# A nanobody against an immunity protein 35 domain

The site on this target, an immunity protein 35 domain-containing protein from Burkholderiaceae, mixes exposed aromatic and aliphatic side chains with acidic and polar ones. A binder has to cover the greasy surface while leaving the polar groups either a partner or access to water. Every structure here is a prediction, and the effects on binding are computed from those models, not measured.

Target sequence: MELTAERAKEIAQHAITKAGWDGNDAIVVDEYTQEFDVGWVFYYQSARFLETGEFGFSLVGNAPVFVSRQDGYTAFISYLRPVVESIEAFRACGDANAYQVGKVRLTGWLPGADRVEAIQLVRKFASLSLEGAKQAVDCCLASQNADIDTSDVASAKDLVARLAEIGFLSAVVYRSAVA

Starting nanobody: QVQLQESGGGLVQAGGSLTLSCAVSGLTFSNYIMGWFRQAPGKEREFVAAIDVSSGKTYYTDSVKGRFTISRDNAKNTVFLQMNSLKPEDTAVYYCAAIRFLTSPSGKPLLPEVYWGQGTQVTVSS

Predicted complex (target, then binder):
């Protein structure tokens, strides 16, 4: 059974209190709560700061809290990226703190997929020999995943988009923020 | 467009010193509290020091008091963090932040408007 917004807020507030922010008086600021199809993102601030306006009480750089709608998965998420990127990470792999890396995983293909063009795209975006690129594409066609390193995340995203145009299914690889 | 550019990071031995700089553009410097935050691997980003640019009032987390000094140069729109008596525990990526608290016309609670720099690595070896 899916969570209500009220139950999700209770979970978030509990996590915030348990984290032990200085003064331990942090409260959810309801006006800033964001709702998504997969859950909610809660923002919070020191109650003393909200009352007094004194910078010394304020929380700055405190990570917002994501609570999933389905099962109450809870994570403090990065404020260093747009929240929608944390939501997409959660949708992709169940880890709202996962980040994209310069790597593309080939996962499948559709009827009419263009093998020759896929090999050329892989060579273009990766520092692979012709044989390395052929092997990666052929692994995918044999129903095995193939990972392709790119120079950065932007290149990985470009490669995914171009592969989709020619009938190959792929995704940018996510990696956990915690090593 | 707002830009914060950190510099001055590097590798230093325990007990050593570094000065971090953050050059700021695209905002009215005197309207902001300028801060330094740090993030060690596997940890949350934590507050280090801040300066209210207009008043000059400074703030420090307890673990750096007496060792770190924040200052600014209003003519250059630059904030500095002088780090002395460095410890391995100070190893982190250090981020510059420009912070402003805005009052909502609707009476919304104050949340900070924060611009972040890219970060500069400080590594303190024993």
């Amino acid at each position: 059974m899916e969570l209500t917004a009220e139950r999700a807020k209770e979970i978030a507030q509990h996590a915030i209190t348990k984290a032990g922010w200085d003064g331990n008086d942090a409260i959810v600021v309801d006006e800033y709560t964001q709702e998504f199809d997969v859950g909610w993102v809660f923002y919070y601030q020191s109650a003393r700061f909200l009352e007094t306006g004194e910078f010394g009480f304020s929380l700055v750089g405190n990570a917002p809290v994501f609570v999933s709608r389905q099962d109450g998965y809870t994570a403090f998420i990065s404020y260093l990226r747009p929240v929608v990127e944390s939501i997409e990470a959660f949708r992709a792999c169940g880890d709202a703190n996962a980040y994209q890396v310069g790597k593309v995983r080939l996962t499948g293909w559709l009827p009419g997929a263009d093998r020759v063009e896929a090999i050329q795209l892989v060579r273009k975006f990766a520092s692979l020999s012709l044989e390395g690129a052929k092997q990666a594409v052929d692994c995918c066609l044999a129903s095995q995943n193939a990972d392709i390193d790119t120079s950065d995340v932007a290149s990985a995203k470009d490669l995914v988009a171009r592969l989709a145009e020619i009938g190959f299914l792929s995704a940018v690889v996510y990696r956990s923020a915690v090593a | 467009q707002v830009q914060l550019q950190e510099s001055g990071g590097g590798l230093v031995q325990a007990g050593g010193s570094l000065t971090l700089s953050c050059a700021v553009s695209g905002l009215t410097f005197s309207n902001y509290i300028m801060g330094w935050f740090r993030q060690a691997p596997g940890k949350e980003r934590e507050f280090v020091a801040a300066i209210d640019v207009s008043s000059g009032k400074t703030y420090y987390t307890d673990s750096v008091k007496g060792r770190f000094t924040i200052s600014r140069d209003n003519a250059k729109n630059t904030v500095f963090l002088q780090m002395n008596s460095l410890k391995p525990e100070d190893t982190a990526v250090y981020y510059c932040a420009a912070i402003r608290f805005l009052t909502s016309p609707s009476g919304k609670p104050l949340l900070p408007e924060v611009y972040w720099g890219q970060g500069t690595q400080v590594t303190v070896s024993s």

Residues are numbered sequentially along each chain, not by an antibody scheme. Edits are always in the binder, and each mutant is built on and compared with the working design, the best one so far.

## The CDR3 contacts with target F55, V60 and Y32

The first mutant is I99->V/L111->Y. Binder I99 lies against target F55 and V60, and binder L111 against target Y32 and Y43. The predicted effect is negative, and the complex has no reliable model. Valine may leave a gap, or tyrosine may crowd the target's rings, but the two cannot be separated.

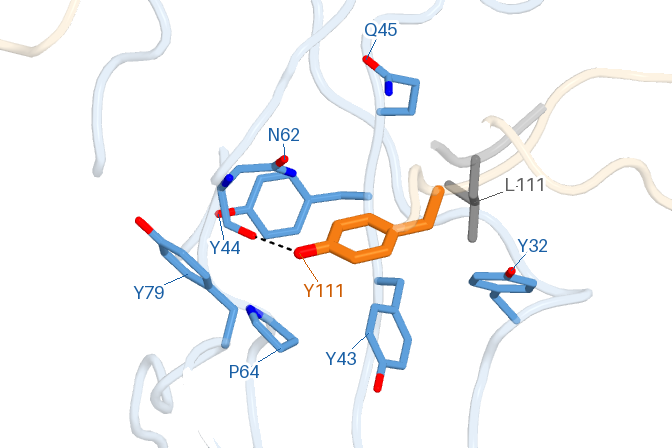
L111->Y near target Y32, Y43 and Q45, with the old side chain in gray, the new one in orange and target residues in blue. Dashes in these pictures mark polar contacts in a single prediction; some don't hold up in repeat predictions, and the text doesn't count them.

I33->S/K57->Q/I99->R/F101->Y reaches across all three CDRs. Binder I33, I99 and F101 share target F55, with F101 also touching target F49 and S58, while binder K57 forms a salt bridge with target E54. This mutant ranks worse and finds no dependable placement. It gives up a charge pair and brings polar groups to a nonpolar patch, either of which could be costly.

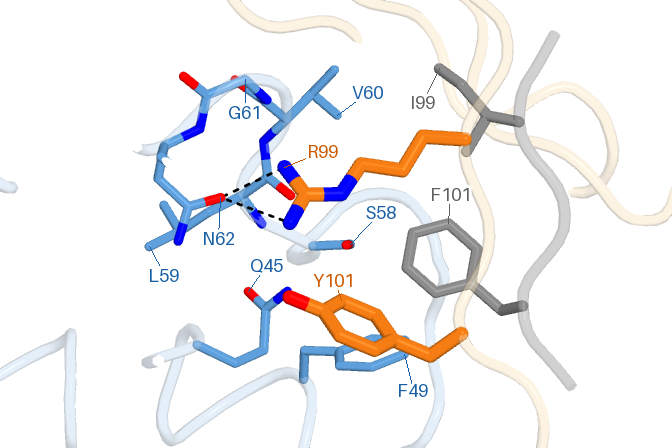
F101->Y and I99->R, with target F49, S58 and V60 among the residues drawn.

In Y59->F/I99->L, the CDR2 tyrosine that rests on target F55 and G56 loses its hydroxyl, and the isoleucine on target F55 and V60 becomes its isomer. The predicted effect is negative, with the binding mode left uncertain. Both edits keep hydrophobic character, so side-chain shape or the hydroxyl may matter.

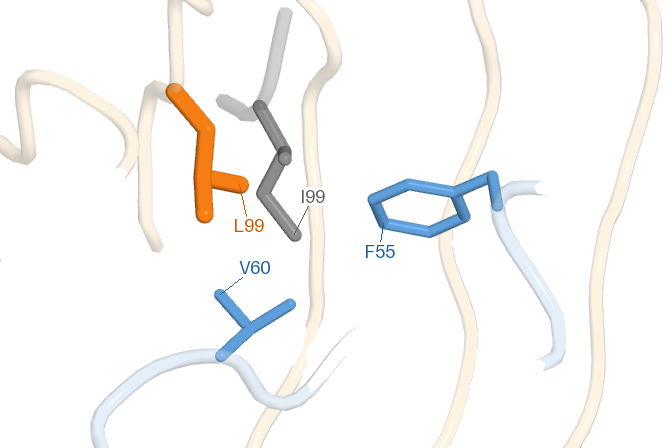
I99->L beside target F55 and V60.

F101->Y/L111->E alters the ring touching target F49, F55 and S58 and the leucine touching target Y32 and Y43. It ranks worse, and no trustworthy pose emerges. A carboxylate against aromatic rings would be expensive to strip of water, which makes E111 a plausible cause.

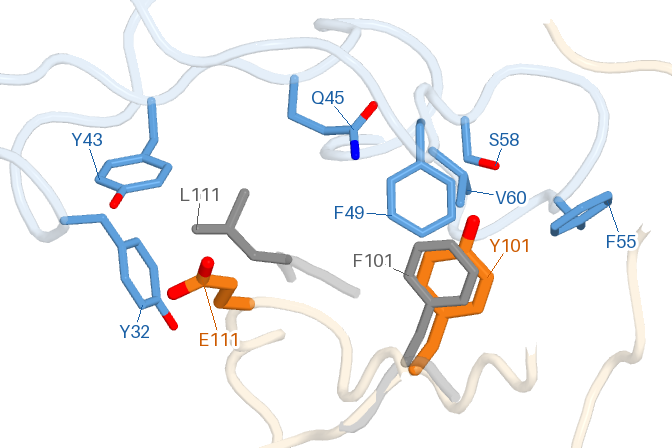
F101->Y and L111->E laid onto the earlier design's pose, near target F49, F55, Y32 and Y43.

I99->L/K108->R pairs the isomer swap at target F55 and V60 with an edit to the lysine lying along target E31. The predicted effect is negative and the model is unreliable. Arginine keeps the positive charge, so suspicion falls on L99, shared with the Y59->F mutant, though it is not tested alone.

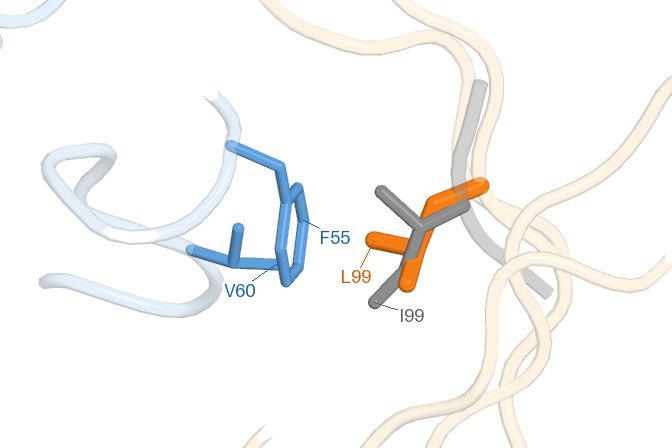
I99->L with target F55 and V60.

## The CDR3 edge near target E31 and L50

K108->Y/P109->Y replaces that same lysine on target E31 and a proline that only grazes target E31, Y32 and L50. The predicted effect is neutral, and the working design stays. Binder Y109 meets target F49, T52 and G53 and makes a backbone-to-backbone hydrogen bond with target L50. Binder Y108 leaves target E31 and merely brushes L50, so gains and losses may cancel.

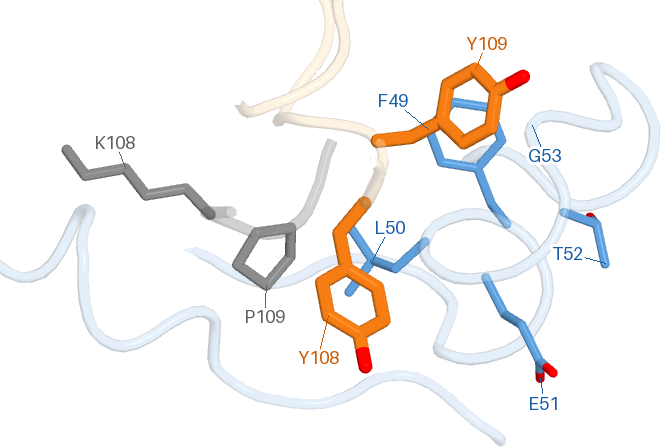
P109->Y and K108->Y near target F49, L50, T52 and G53, with the old binder laid onto the new pose.

P109->Y alone replaces the lightly touching proline and keeps binder K108. It ranks better and becomes the working design. The tyrosine now lies against target V29 and L50, and binder L111 gains contacts with target V29 and Q45. The ring probably covers nonpolar surface that proline left open. The comparison also suggests that K108->Y offsets this benefit in the double mutant.

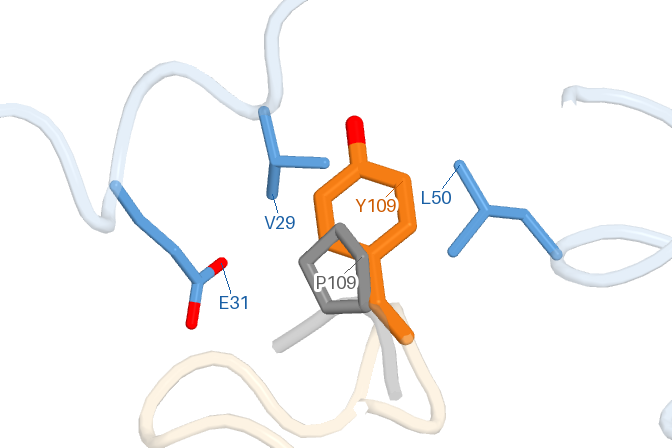
P109->Y with target V29, E31 and L50.

## The binder surface facing target F49 and F55

I33->L/F101->M/Y109->I/L110->V changes two binder residues on target F55, the tyrosine on target V29 and L50, and a leucine on target F49. The predicted effect is strongly negative, with no credible pose. All the replacements are hydrophobic, so greasiness alone is evidently not enough. Losing aromatic rings and altering branching may spoil the fit.

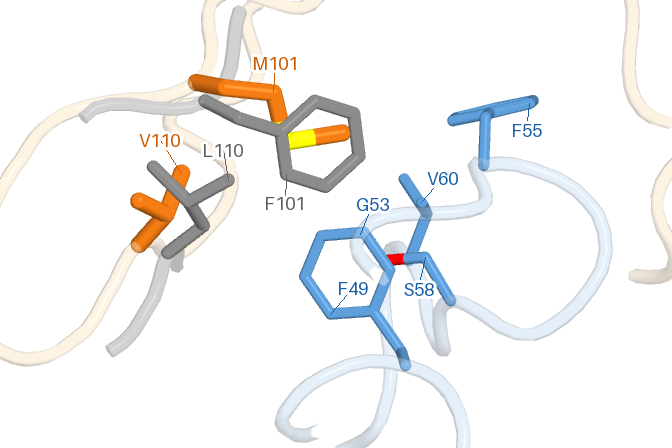
F101->M and L110->V near target F49, F55 and S58.

In A50->M/S106->N, the CDR2 alanine sits against target F55, and the CDR3 serine hydrogen-bonds to target E31 through both side chain and backbone. The mutant ranks worse and cannot be placed with confidence. Methionine may be too long for the space, and asparagine may not reproduce serine's short hydrogen bond.

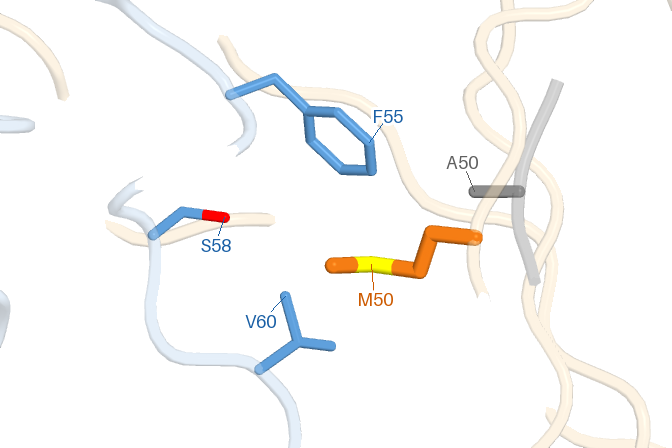
A50->M with target F55, S58 and V60.

## Along the CDR3 loop

P105->R/L110->Y/L111->M/P112->A edits a proline on target Y32, leucines on target F49 and on V29, Y32 and Q45, and a proline skimming target Q45 and L59. It ranks far worse, leaving no convincing model. Removing two prolines could loosen the loop just as its contact side chains change shape.

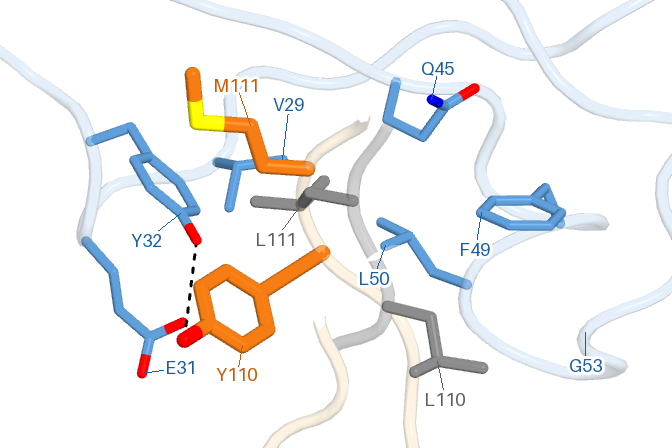
L110->Y and L111->M near target V29, Y32, Q45 and F49.

I99->L/P105->K/L111->N/V114->M replaces the binder's contacts with target F55 and V60 (position 99), Y32 (105), V29, Y32 and Q45 (111), and V60 (114). The predicted effect is strongly negative, and the pose is unresolved. Polar side chains facing target Y32 are a possible cause, as is the recurring L99.

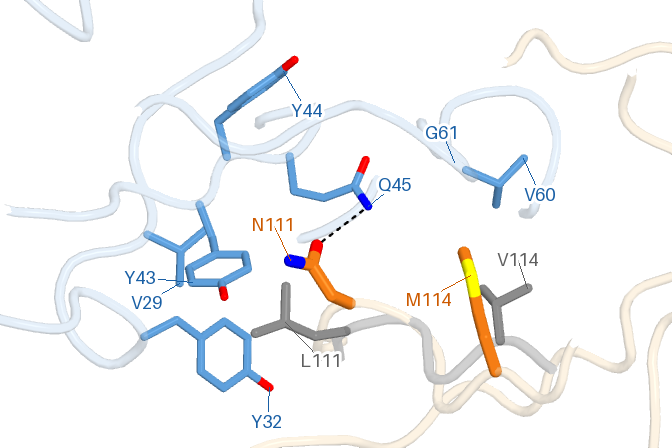
L111->N and V114->M near target V29, Y32, Q45 and V60.

The next mutant is F101->Y/L102->P/S104->G/Y109->W. Binder F101 touches target F49, F55 and S58, and L102 has no steady partner. Binder S104 hydrogen-bonds to target E31 and touches Y32, while Y109 covers target V29 and L50. The predicted effect is positive, and all four edits enter the working design.

Binder Y101 keeps target F49 and F55 and adds a hydrogen bond to target S58. Binder P102 and G104 make no steady contact, and W109 only brushes target F49. Elsewhere, binder K57, Y59 and P112 pick up target E54, G56 and V60 respectively, while L111 loses target Q45. The new hydrogen bond or a proline-stiffened loop may explain the gain, but no edit is isolated. Y101 is at least tolerated here, which points to its companion edits in the earlier mutants that carried it.

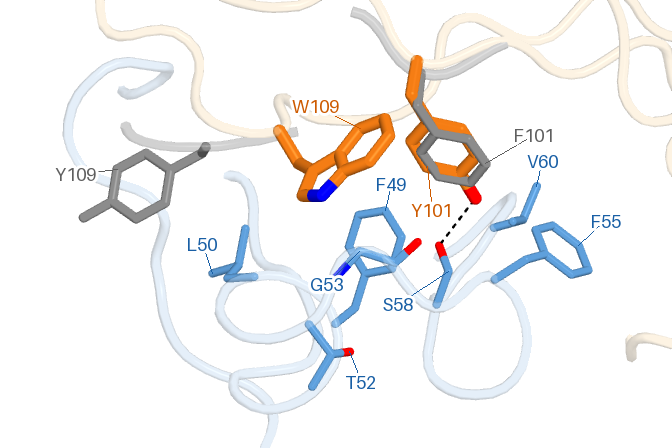
F101->Y and Y109->W near target F49, L50, F55 and S58.

## CDR1, CDR2 and the flanks of CDR3

I33->L/L111->V makes conservative swaps at the CDR1 contact with target F55 and the CDR3 contact with target Y32 and Y43. This mutant ranks far worse and yields no dependable complex. Both edits change where the side chain branches, and valine also shortens the reach, suggesting that at least one site needs a close steric match.

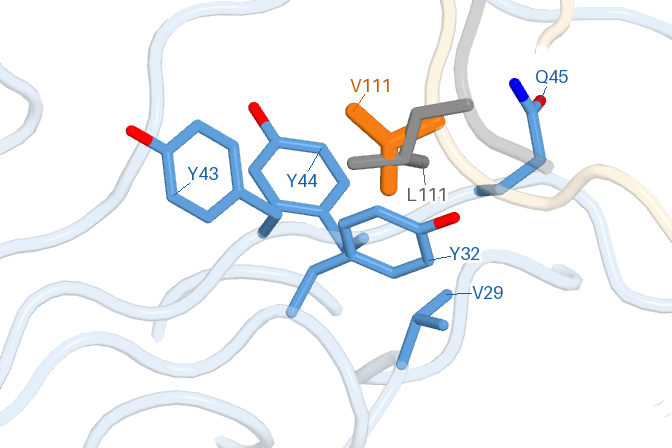
L111->V with target V29, Y32 and Y43.

T58->L/G104->S changes two binder residues that lack steady target contacts. It ranks better, and both edits are kept. The restored serine hydrogen-bonds to target E31 again, while binder L58 still has no steady partner. A hydroxyl donating to the carboxylate is the simplest explanation, although an indirect contribution from L58 remains possible.

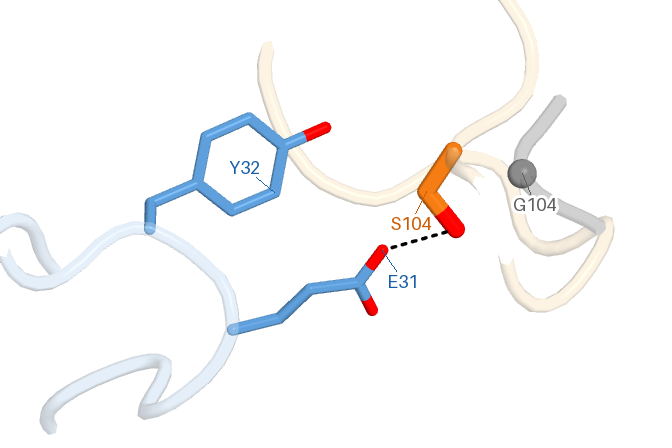
G104->S with target E31 and Y32.

A50->Y is a single edit at the alanine against target F55. The predicted effect is strongly negative, and no reliable pose remains. This time the loss belongs to one position. Together with the methionine mutant, it suggests that target F55 leaves little room beyond a methyl group.

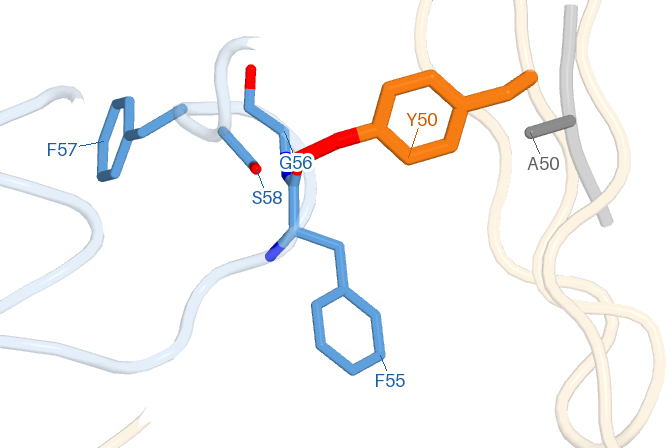
A50->Y near target F55, G56, F57 and S58.

T103->L/W109->P replaces a threonine with no steady contact and a tryptophan that skims target F49 and L50. The predicted effect is positive, and both edits are carried forward. Binder L103 just reaches target Y32, and P109 just reaches target F49. Binder S104 now also lies against target E31, and L111 against target V29. The edited residues' own contacts do not explain the gain, so a better-seated loop is only a guess.

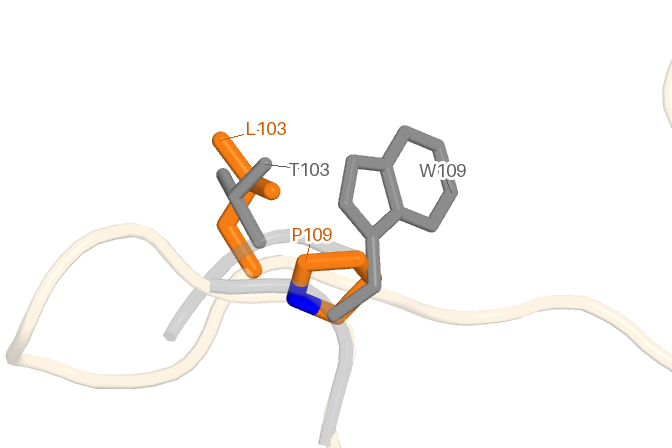
W109->P and T103->L, with no target residue close enough to be drawn.

## The interface as a whole

That mutant is the best design overall. It ranks far better than the start and has a confidently predicted interface. Its net edits are T58->L/F101->Y/L102->P/T103->L.

Final nanobody: QVQLQESGGGLVQAGGSLTLSCAVSGLTFSNYIMGWFRQAPGKEREFVAAIDVSSGKLYYTDSVKGRFTISRDNAKNTVFLQMNSLKPEDTAVYYCAAIRYPLSPSGKPLLPEVYWGQGTQVTVSS

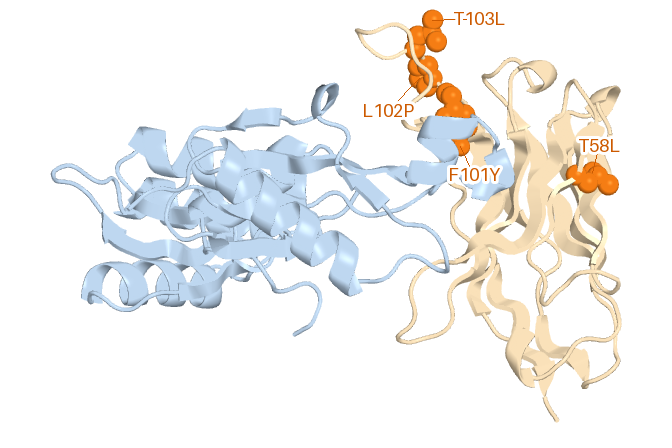
The final complex, with the target in pale blue, the binder in pale orange and side chains that differ from the start as orange spheres.

The predictions favor a closely fitted nonpolar cradle for target F55, built from binder I33, F47, A50, Y59, I99 and Y101. Position 50 should stay small, the clearest warning from a single edit. Binder F37, I99 and P112 cover target V60, and framework W116 meets target Y79 and L80. Leucines suit binder positions 110 and 111, which cover target V29 and Y32, with L110 also making a backbone hydrogen bond to target Q45.

Around this core, the models favor matched polar partners: binder S104 and S106 for target E31, K57 for target E54, and the Y101 hydroxyl for target S58. Position 109 is more permissive, with tyrosine, tryptophan and proline each appearing in an improved design. The edits to avoid are bulk at position 50, charges on the nonpolar patches, and even conservative swaps at I33, I99 and L111. Every mutant altering those three ranks worse, though always alongside other edits.